How do you grip a protein surface where oily and polar groups sit side by side? This mostly helical site, on a MerR family transcriptional regulator from Chloroflexota, mixes leucine and valine with histidine, glutamine and asparagine. A binder has to cover the oily patches without leaving buried polar groups short of hydrogen bonds.

The target sequence: MTVARDPGYNEPKYVISVAARIVELHPQTLRHYEQLGLVKPTRSSGNRRLYSEHDIERLSLICRLVNELGVNLAGVEVILNMTEQIQSLNEQLEQRERELLAEIERLRRMLASDKRSPLVPFMPPLPPAGEKAPGQSQAFVD

The starting binder, a nanobody: EVQLVESGGGLVQAGGSLRLSCVASGIISGFFQMAWYRQPPGNERDWVATIDNGAPLYADSVKGRFTVSRDNAKNTLYLQMNSLEPEDTATYYCWDIKRDIWGQGTLVTVSS

Predicted structure:
Amino acid sequence: MTVARDPGYNEPKYVISVAARIVELHPQTLRHYEQLGLVKPTRSSGNRRLYSEHDIERLSLICRLVNELGVNLAGVEVILNMTEQIQSLNEQLEQRERELLAEIERLRRMLASDKRSPLVPFMPPLPPAGEKAPGQSQAFVD
Amino acid sequence: EVQLVESGGGLVQAGGSLRLSCVASGIISGFFQMAWYRQPPGNERDWVATIDNGAPLYADSVKGRFTVSRDNAKNTLYLQMNSLEPEDTATYYCWDIKRDIWGQGTLVTVSS
Repeated sequence: MTVARDPGYNEPKYVISVAARIVELHPQTLRHYEQLGLVKPTRSSGNRRLYSEHDIERLSLICRLVNELGVNLAGVEVILNMTEQIQSLNEQLEQRERELLAEIERLRRMLASDKRSPLVPFMPPLPPAGEKAPGQSQAFVD
Repeated sequence: EVQLVESGGGLVQAGGSLRLSCVASGIISGFFQMAWYRQPPGNERDWVATIDNGAPLYADSVKGRFTVSRDNAKNTLYLQMNSLEPEDTATYYCWDIKRDIWGQGTLVTVSS
């Protein structure tokens, strides 16, 4: 089970008063963090700030770093940048994994259509009654 | 009961310098994150500088000319302003970010 980003994760949703209540900060503090470049809310057609779920998570991290860990604002910026780099690397790894799995499946199809080289697990699936613990899904019953 | 009082404002010619002070009055406790903002005549408050226990941060318009510092033993925040320009004319405010307390401001006028 993997946590996927919701489709609306980056969708602007919250006005500043609501965002401030969610993260338990004063609205002026949210404006200050924007001034420092630590958060970049979207502006509506009426020039109001709108915060997404991503922005809320970013604000929550800033709050934990400052209030719980005593990290200064320069350190907060570094940590936020490193967090983005880690997330980007994780996304690249997931994309590469998907590409490799697709290539494995393509090669398996090629070998099956060739029909000269059966790719057979010669072991049939064991029924639930095999109480020894191979690494496959069998539970020990004591 | 914590109040912030700015001082050190005044009239200065372009190219001159001023040092502003912001002193906490009332029950003594250390500053946390502090900022300087300024409000030019007829305009909104603009960010100037922010200081905590790390390196200070500055707005691009004041980098290299202004220096923020603090003395937590005296509950005092300083803003050293050098190479002042007429565009620096404003009322300067200190802000205690966590407590959300603003001073009443000190006027700086830079004549051309």

Nothing here is measured: every structure and outcome is a computer prediction. Residues are numbered sequentially along each chain, not by an antibody scheme.

At the start, the binder surrounds target His32 with Tyr37, Trp47, Thr50, Trp95 and Ile97, while its Asp52 hydrogen-bonds to the backbone of target Leu73. Swaps are always in the binder, here within its binding loops, CDR1 to CDR3. Each trial is compared with the reference, the best design so far, which changes only when a variant beats it.

## Trial 1: Positions 35 and 100

Is the target predicted to be bound less tightly after Ala35Gln + Asp100Gln?

Result: Yes, far less tightly, and the model finds no reliable pose. Ala35 only grazes target His32, and Asp100 rests against target His26. Glutamine may crowd the first spot or give up a useful charge at the second.

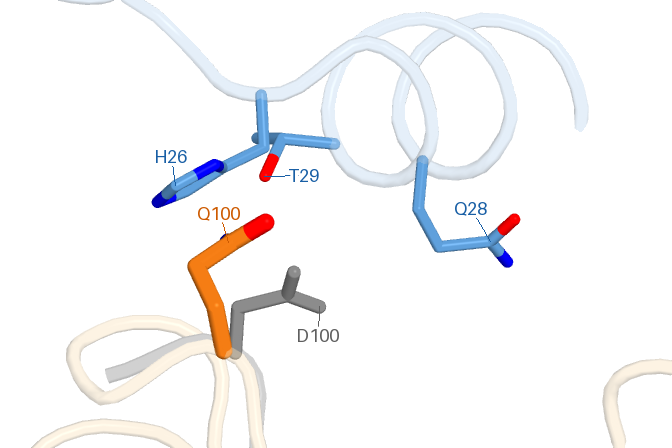
Asp100Gln overlaid on the reference pose, with the old side chain gray, the new one orange, and target His26, Gln28 and Thr29 blue. The close-ups each come from a single predicted structure, whose polar contacts are dashed; a bond that most other predictions lack is treated as absent in the text.

## Trial 2: Positions 28, 31 and 97

Does the Ile28Thr + Phe31Asn + Ile97Val variant bind less well than the reference in the model?

Result: No, it is predicted to bind better, and becomes the reference. Phe31 has no stable contact, whereas Asn31 hydrogen-bonds to the backbone of target Val66. Val97 keeps isoleucine's contact with target His32, and position 28 stays unengaged. The new bond is a plausible contributor, though no swap is tested alone.

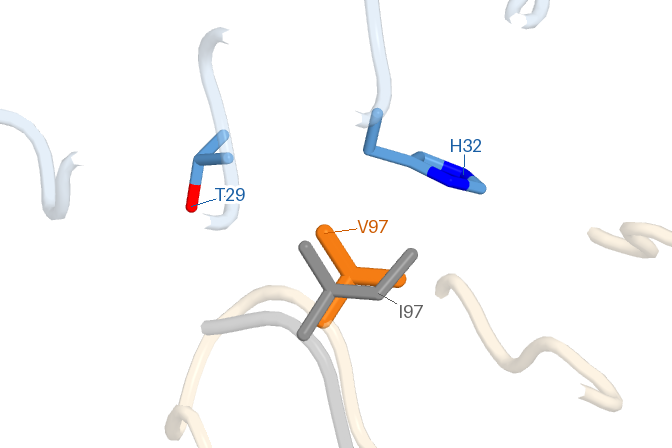
Ile97Val beside target Thr29 and His32.

## Trial 3: Positions 52 and 53

What is Asp52Gln + Asn53Tyr predicted to do to the interaction?

Result: It loosens it greatly, leaving no trustworthy pose. Asp52 sits against target Asn72 and Leu73 and bonds to the latter's backbone, while Asn53 just brushes target Asn72. Longer glutamine may overshoot that bond, or tyrosine may not fit.

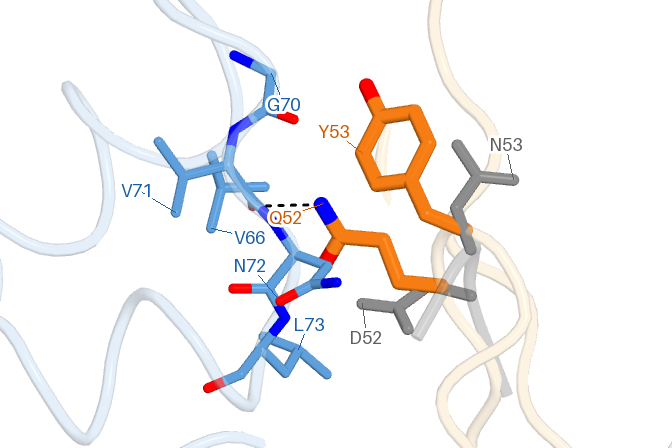
Asp52Gln + Asn53Tyr near target Val66, Gly70, Val71, Asn72 and Leu73.

## Trial 4: Positions 31, 53 and 98

With Asn31Asp + Asn53Glu + Lys98Tyr, does the modelled binder hold on any differently?

Result: Yes, it is predicted to lose hold badly, with no dependable pose. Aspartate lacks the side-chain donor that Asn31 probably offers to target Val66's backbone. The other swaps could also matter, although Asn53 only skims target Asn72, and Lys98 target Val66 and Asn67.

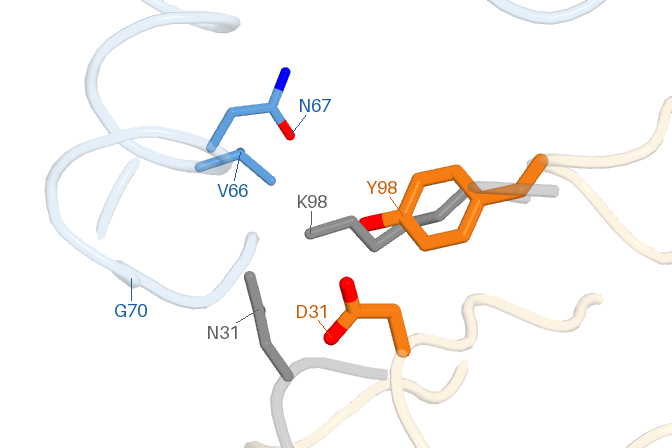
Lys98Tyr and Asn31Asp near target Val66, Asn67 and Gly70.

## Trial 5: Positions 31 and 54

Should we expect Asn31Val + Gly54Gln to leave binding intact, or change it?

Result: Expect a large change for the worse, with no convincing pose. Valine's side chain cannot hydrogen-bond to target Val66, and glutamine adds bulk where Gly54 just reaches target Asn72. Either could be responsible.

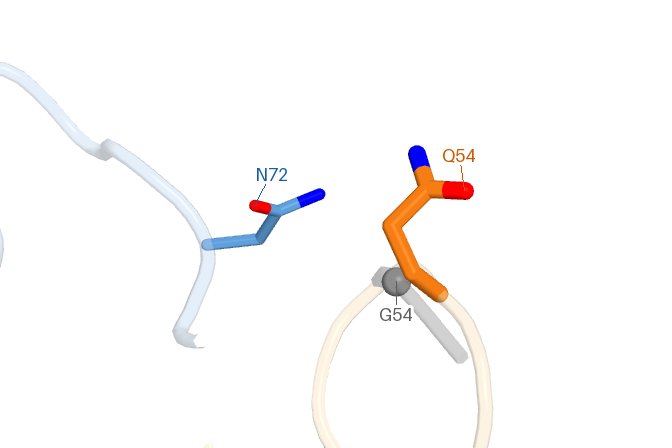
Gly54Gln beside target Asn72.

## Trial 6: Positions 57 and 97

Will predicted binding be less tight after Leu57Phe + Val97Pro?

Result: Yes, much less, and the pose becomes uncertain. Leu57 nestles against target Leu36 and Leu73, and Val97 against target His32. A rigid aromatic ring may suit the leucines poorly, while proline removes a backbone NH and could distort CDR3.

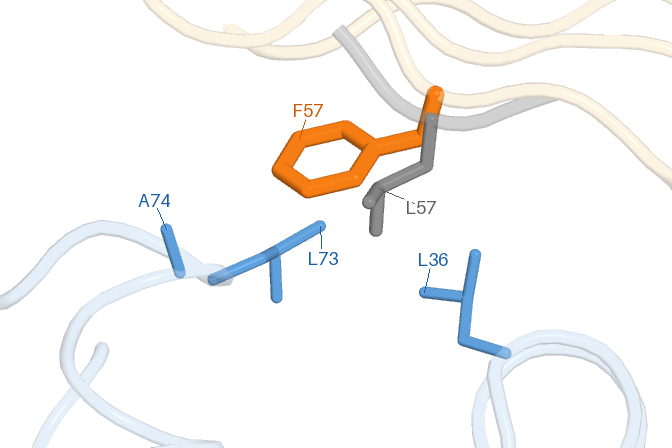
Leu57Phe near target Leu36, Leu73 and Ala74.

## Trial 7: Positions 53 and 95

Is the Asn53Gly + Trp95Phe variant predicted to bind less well than the reference?

Result: No, it binds better in the model, and both swaps carry forward. Phe95 meets target Gln28 and His32 as tryptophan does, and Gly53 gives up a faint touch on target Asn72.

Elsewhere, binder Gln33 gains a hydrogen bond to target Tyr33. Val97 now leans on target Thr29 and bonds to it through its own backbone, while Trp47 leaves target His32. Smaller side chains may let the binder settle differently.

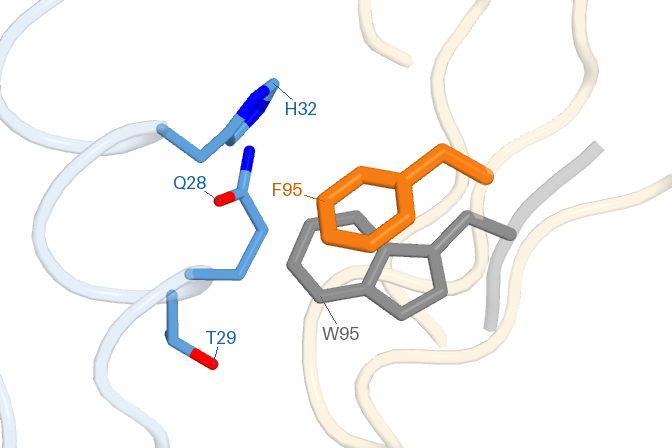
Trp95Phe beside target Gln28, Thr29 and His32.

## Trial 8: Positions 33, 55 and 95

What does Gln33Met + Ala55Asn + Phe95Trp do to the modelled interaction?

Result: It is predicted to loosen it sharply. Met33 keeps target Leu73 and trades the hydrogen bond with target Tyr33 for contact with target Val66. Asn55 loses alanine's slight touch on target Ala74, and Lys98 gains a bond to target Asn67's backbone.

Trp95 adds contact with target Thr29, while Val97 loses its hold there and Leu57 leaves target Leu36. The larger ring may displace Val97, which would fit trial 7.

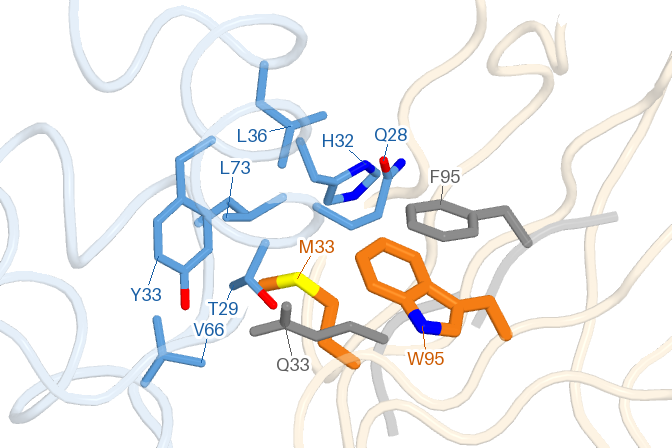
Gln33Met and Phe95Trp among target Gln28, Thr29, His32, Tyr33, Val66 and Leu73.

## Trial 9: Positions 33 and 98

If we swap in Gln33Met + Lys98Leu, is the binder predicted to hold on any differently?

Result: Yes, it holds on better in the model, making this the reference. Hydrogen bonds from Gln33 to target Tyr33 and from Lys98 to target Asn67 give way to oily contacts. Met33 lies against target Tyr33, Val66 and Leu73, and Leu98 against target Val66. Asn31 regains its bond to that valine's backbone, though Asp100 loses contact with target Gln28.

Covering this hydrophobic patch seems worth more than the lost bonds. Met33 appears in trial 8 too, so its companions evidently matter.

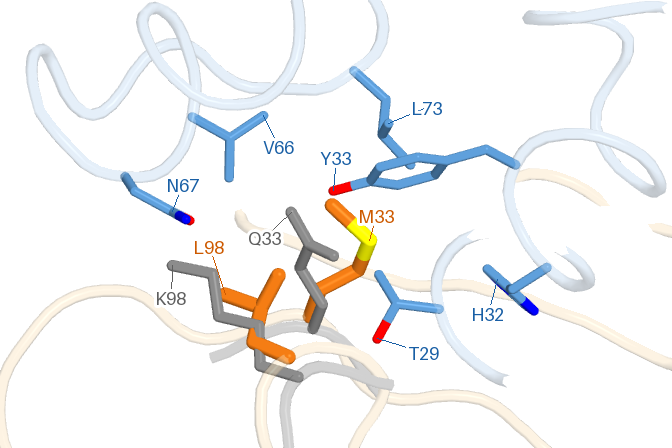
Gln33Met + Lys98Leu near target Tyr33, Val66, Asn67 and Leu73.

## Trial 10: Positions 54 and 57

Should we expect binding to stay intact after Gly54Ala + Leu57Phe?

Result: No, expect it to become much worse. Phe57 keeps target Leu36 and adds target Leu73, while Ala54 loses glycine's light touch on target Asn72. Both Asn31 and Met33 let go of target Val66, suggesting that added bulk in CDR2 shifts CDR1 out of place.

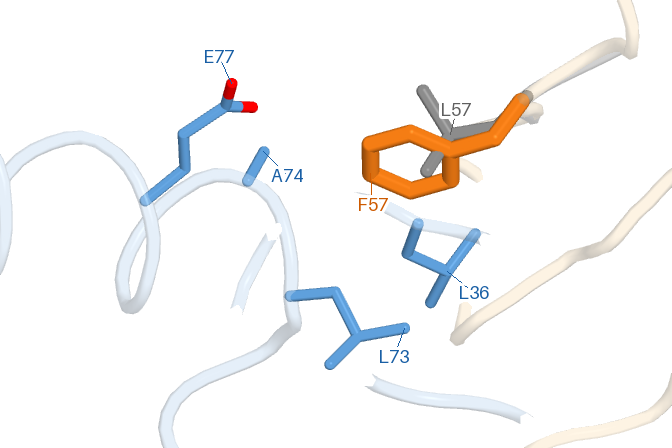
Leu57Phe near target Leu36, Leu73, Ala74 and Glu77.

## Trial 11: Positions 32, 56 and 100

Is the target bound less tightly in the model after Phe32Asn + Pro56Thr + Asp100Asn?

Result: Yes, predicted binding is far weaker. Binder positions 32 and 56 make no lasting contact before or after, and Asn100 still meets target His26. Only Val97's packing against target Thr29 disappears, so the contacts hardly explain so large a drop.

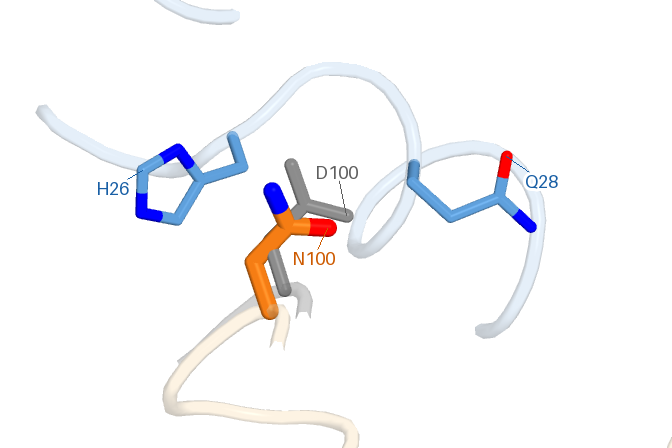
Asp100Asn beside target His26 and Gln28.

## Trial 12: Positions 31 and 50

Is the Asn31Leu + Thr50Leu variant expected to bind less well than the reference?

Result: Yes, far less well, and the model cannot place it reliably. Asn31 bonds to target Val66's backbone, while Thr50 bonds to target His32 and touches target Leu36. Leucine's side chain can make neither bond, which probably explains the loss.

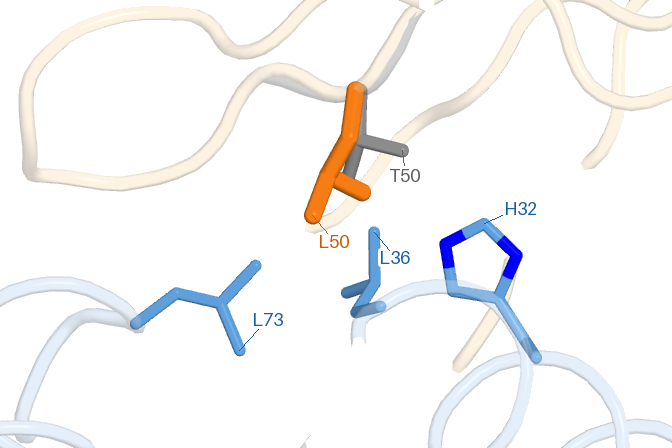
Thr50Leu overlaid on the reference pose, near target His32, Leu36 and Leu73.

## Trial 13: Positions 35 and 53

What should Ala35Pro + Gly53Ala do to the predicted interaction?

Result: It loosens it severely, and no credible pose emerges. Ala35 and Gly53 only graze target His32 and Asn72, respectively, so contacts say little. Proline may disrupt the strand, or alanine may restrict the CDR2 turn.

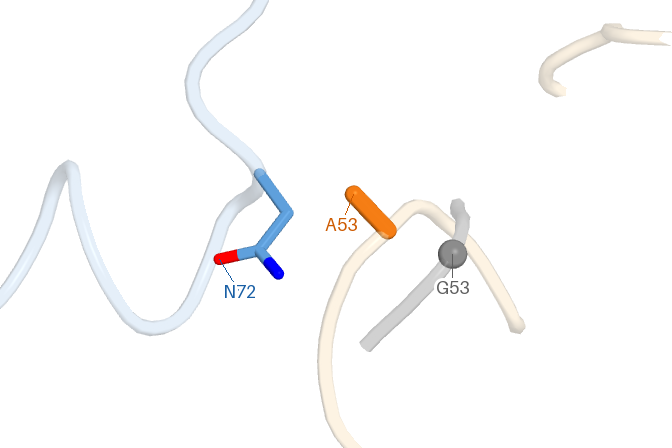
Gly53Ala overlaid on the reference pose, beside target Asn72.

## Trial 14: Positions 52, 54 and 95

Given Asp52Pro + Gly54Phe + Phe95Leu, is the binder expected to hold on any differently?

Result: Yes, it loses hold badly in the model and has no assured pose. Proline cannot reproduce aspartate's bond to target Leu73, phenylalanine may crowd target Asn72, and leucine removes the ring resting on target Gln28. Any of these could contribute.

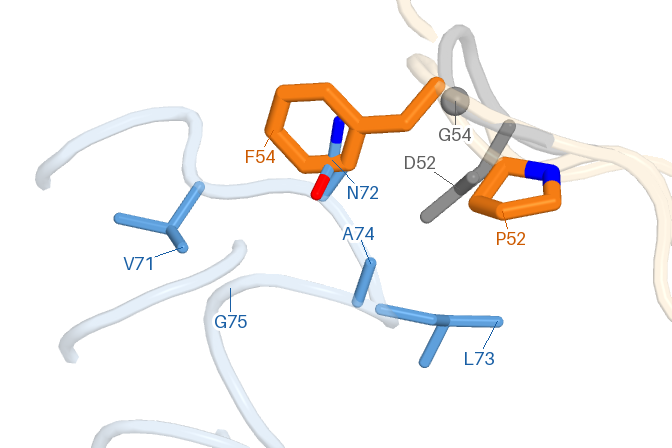
Asp52Pro and Gly54Phe near target Val71, Asn72, Leu73, Ala74 and Gly75.

## Trial 15: Positions 50 and 52

Should we expect Thr50Ser + Asp52Ile to preserve binding, or change it?

Result: Expect it to worsen greatly, with no reliable pose. Serine keeps a hydroxyl for target His32 but drops a methyl that may help cover target Leu36. Isoleucine has no polar side chain for target Leu73's backbone, perhaps the greater loss.

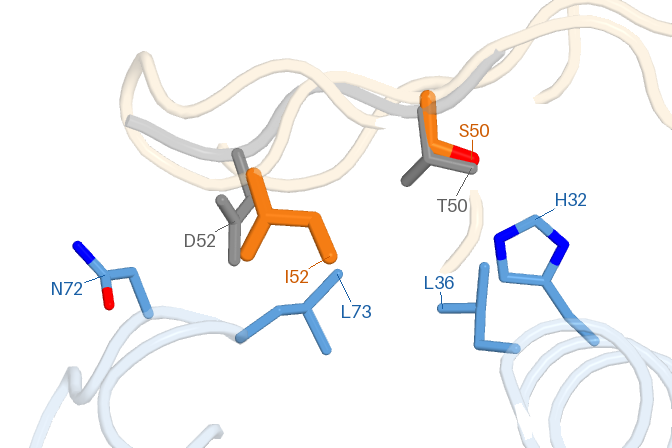
Thr50Ser + Asp52Ile near target His32, Leu36, Asn72 and Leu73.

## Trial 16: Positions 95, 98 and 100

Is the target predicted to be held less tightly after Phe95Leu + Leu98Asn + Asp100Asn?

Result: Yes, far less tightly. Asn98 leaves target Val66 and hydrogen-bonds to target Tyr33 and Asn67, while Asn100 adds a bond to target His26. But Leu95 loses target Gln28, Leu57 loses target Leu36, Val97 stops packing against target Thr29, and Asn31's bond disappears. The new bonds apparently cannot make up for the poorer fit.

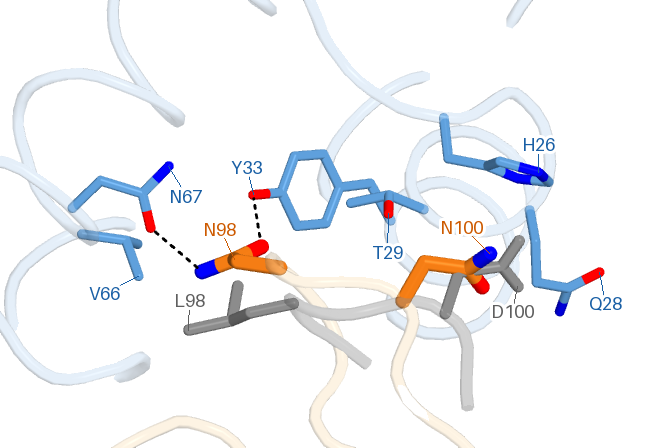
Leu98Asn and Asp100Asn near target His26, Gln28, Thr29, Tyr33, Val66 and Asn67.

## What this target wants

The best design comes from trial 9 and carries Ile28Thr + Phe31Asn + Gln33Met + Asn53Gly + Trp95Phe + Ile97Val + Lys98Leu. It is predicted to bind far better than the start, with a confidently modelled interface.

Its sequence: EVQLVESGGGLVQAGGSLRLSCVASGITSGNFMMAWYRQPPGNERDWVATIDGGAPLYADSVKGRFTVSRDNAKNTLYLQMNSLEPEDTATYYCFDVLRDIWGQGTLVTVSS

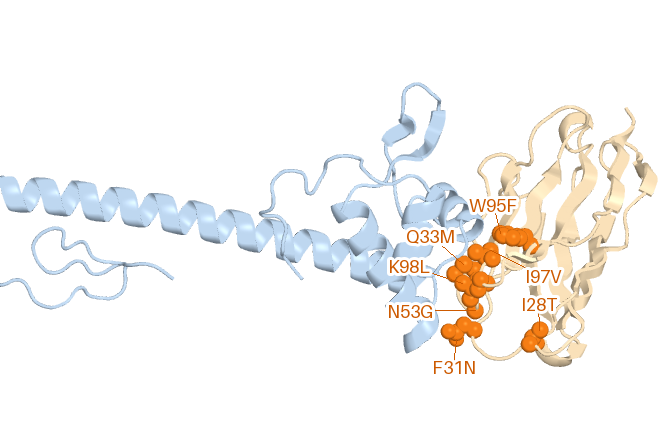
The final complex, with the target pale blue, the binder pale orange and side chains that differ from the start as orange spheres.

Because swaps come in groups, single-position lessons remain inferences. The predictions favor short polar side chains at the binder's anchors: Asn31 for target Val66's backbone, Thr50 for target His32, and Asp52 for target Leu73's backbone.

They also favor hydrophobic cover of moderate size: Met33 and Leu98 over target Val66, Leu57 on target Leu36, Phe95 on target Gln28, and Val97 on target Thr29 and His32. Binder Asp100 meets target His26. The framework's Tyr37, Trp47 and Trp102, never varied, contact target His32, Leu36 and Gln28, respectively.

The predictions argue against replacing the anchors or Asp100, enlarging Gly53, Gly54 or Leu57, putting proline at the interface, and trading close packing for extra hydrogen bonds.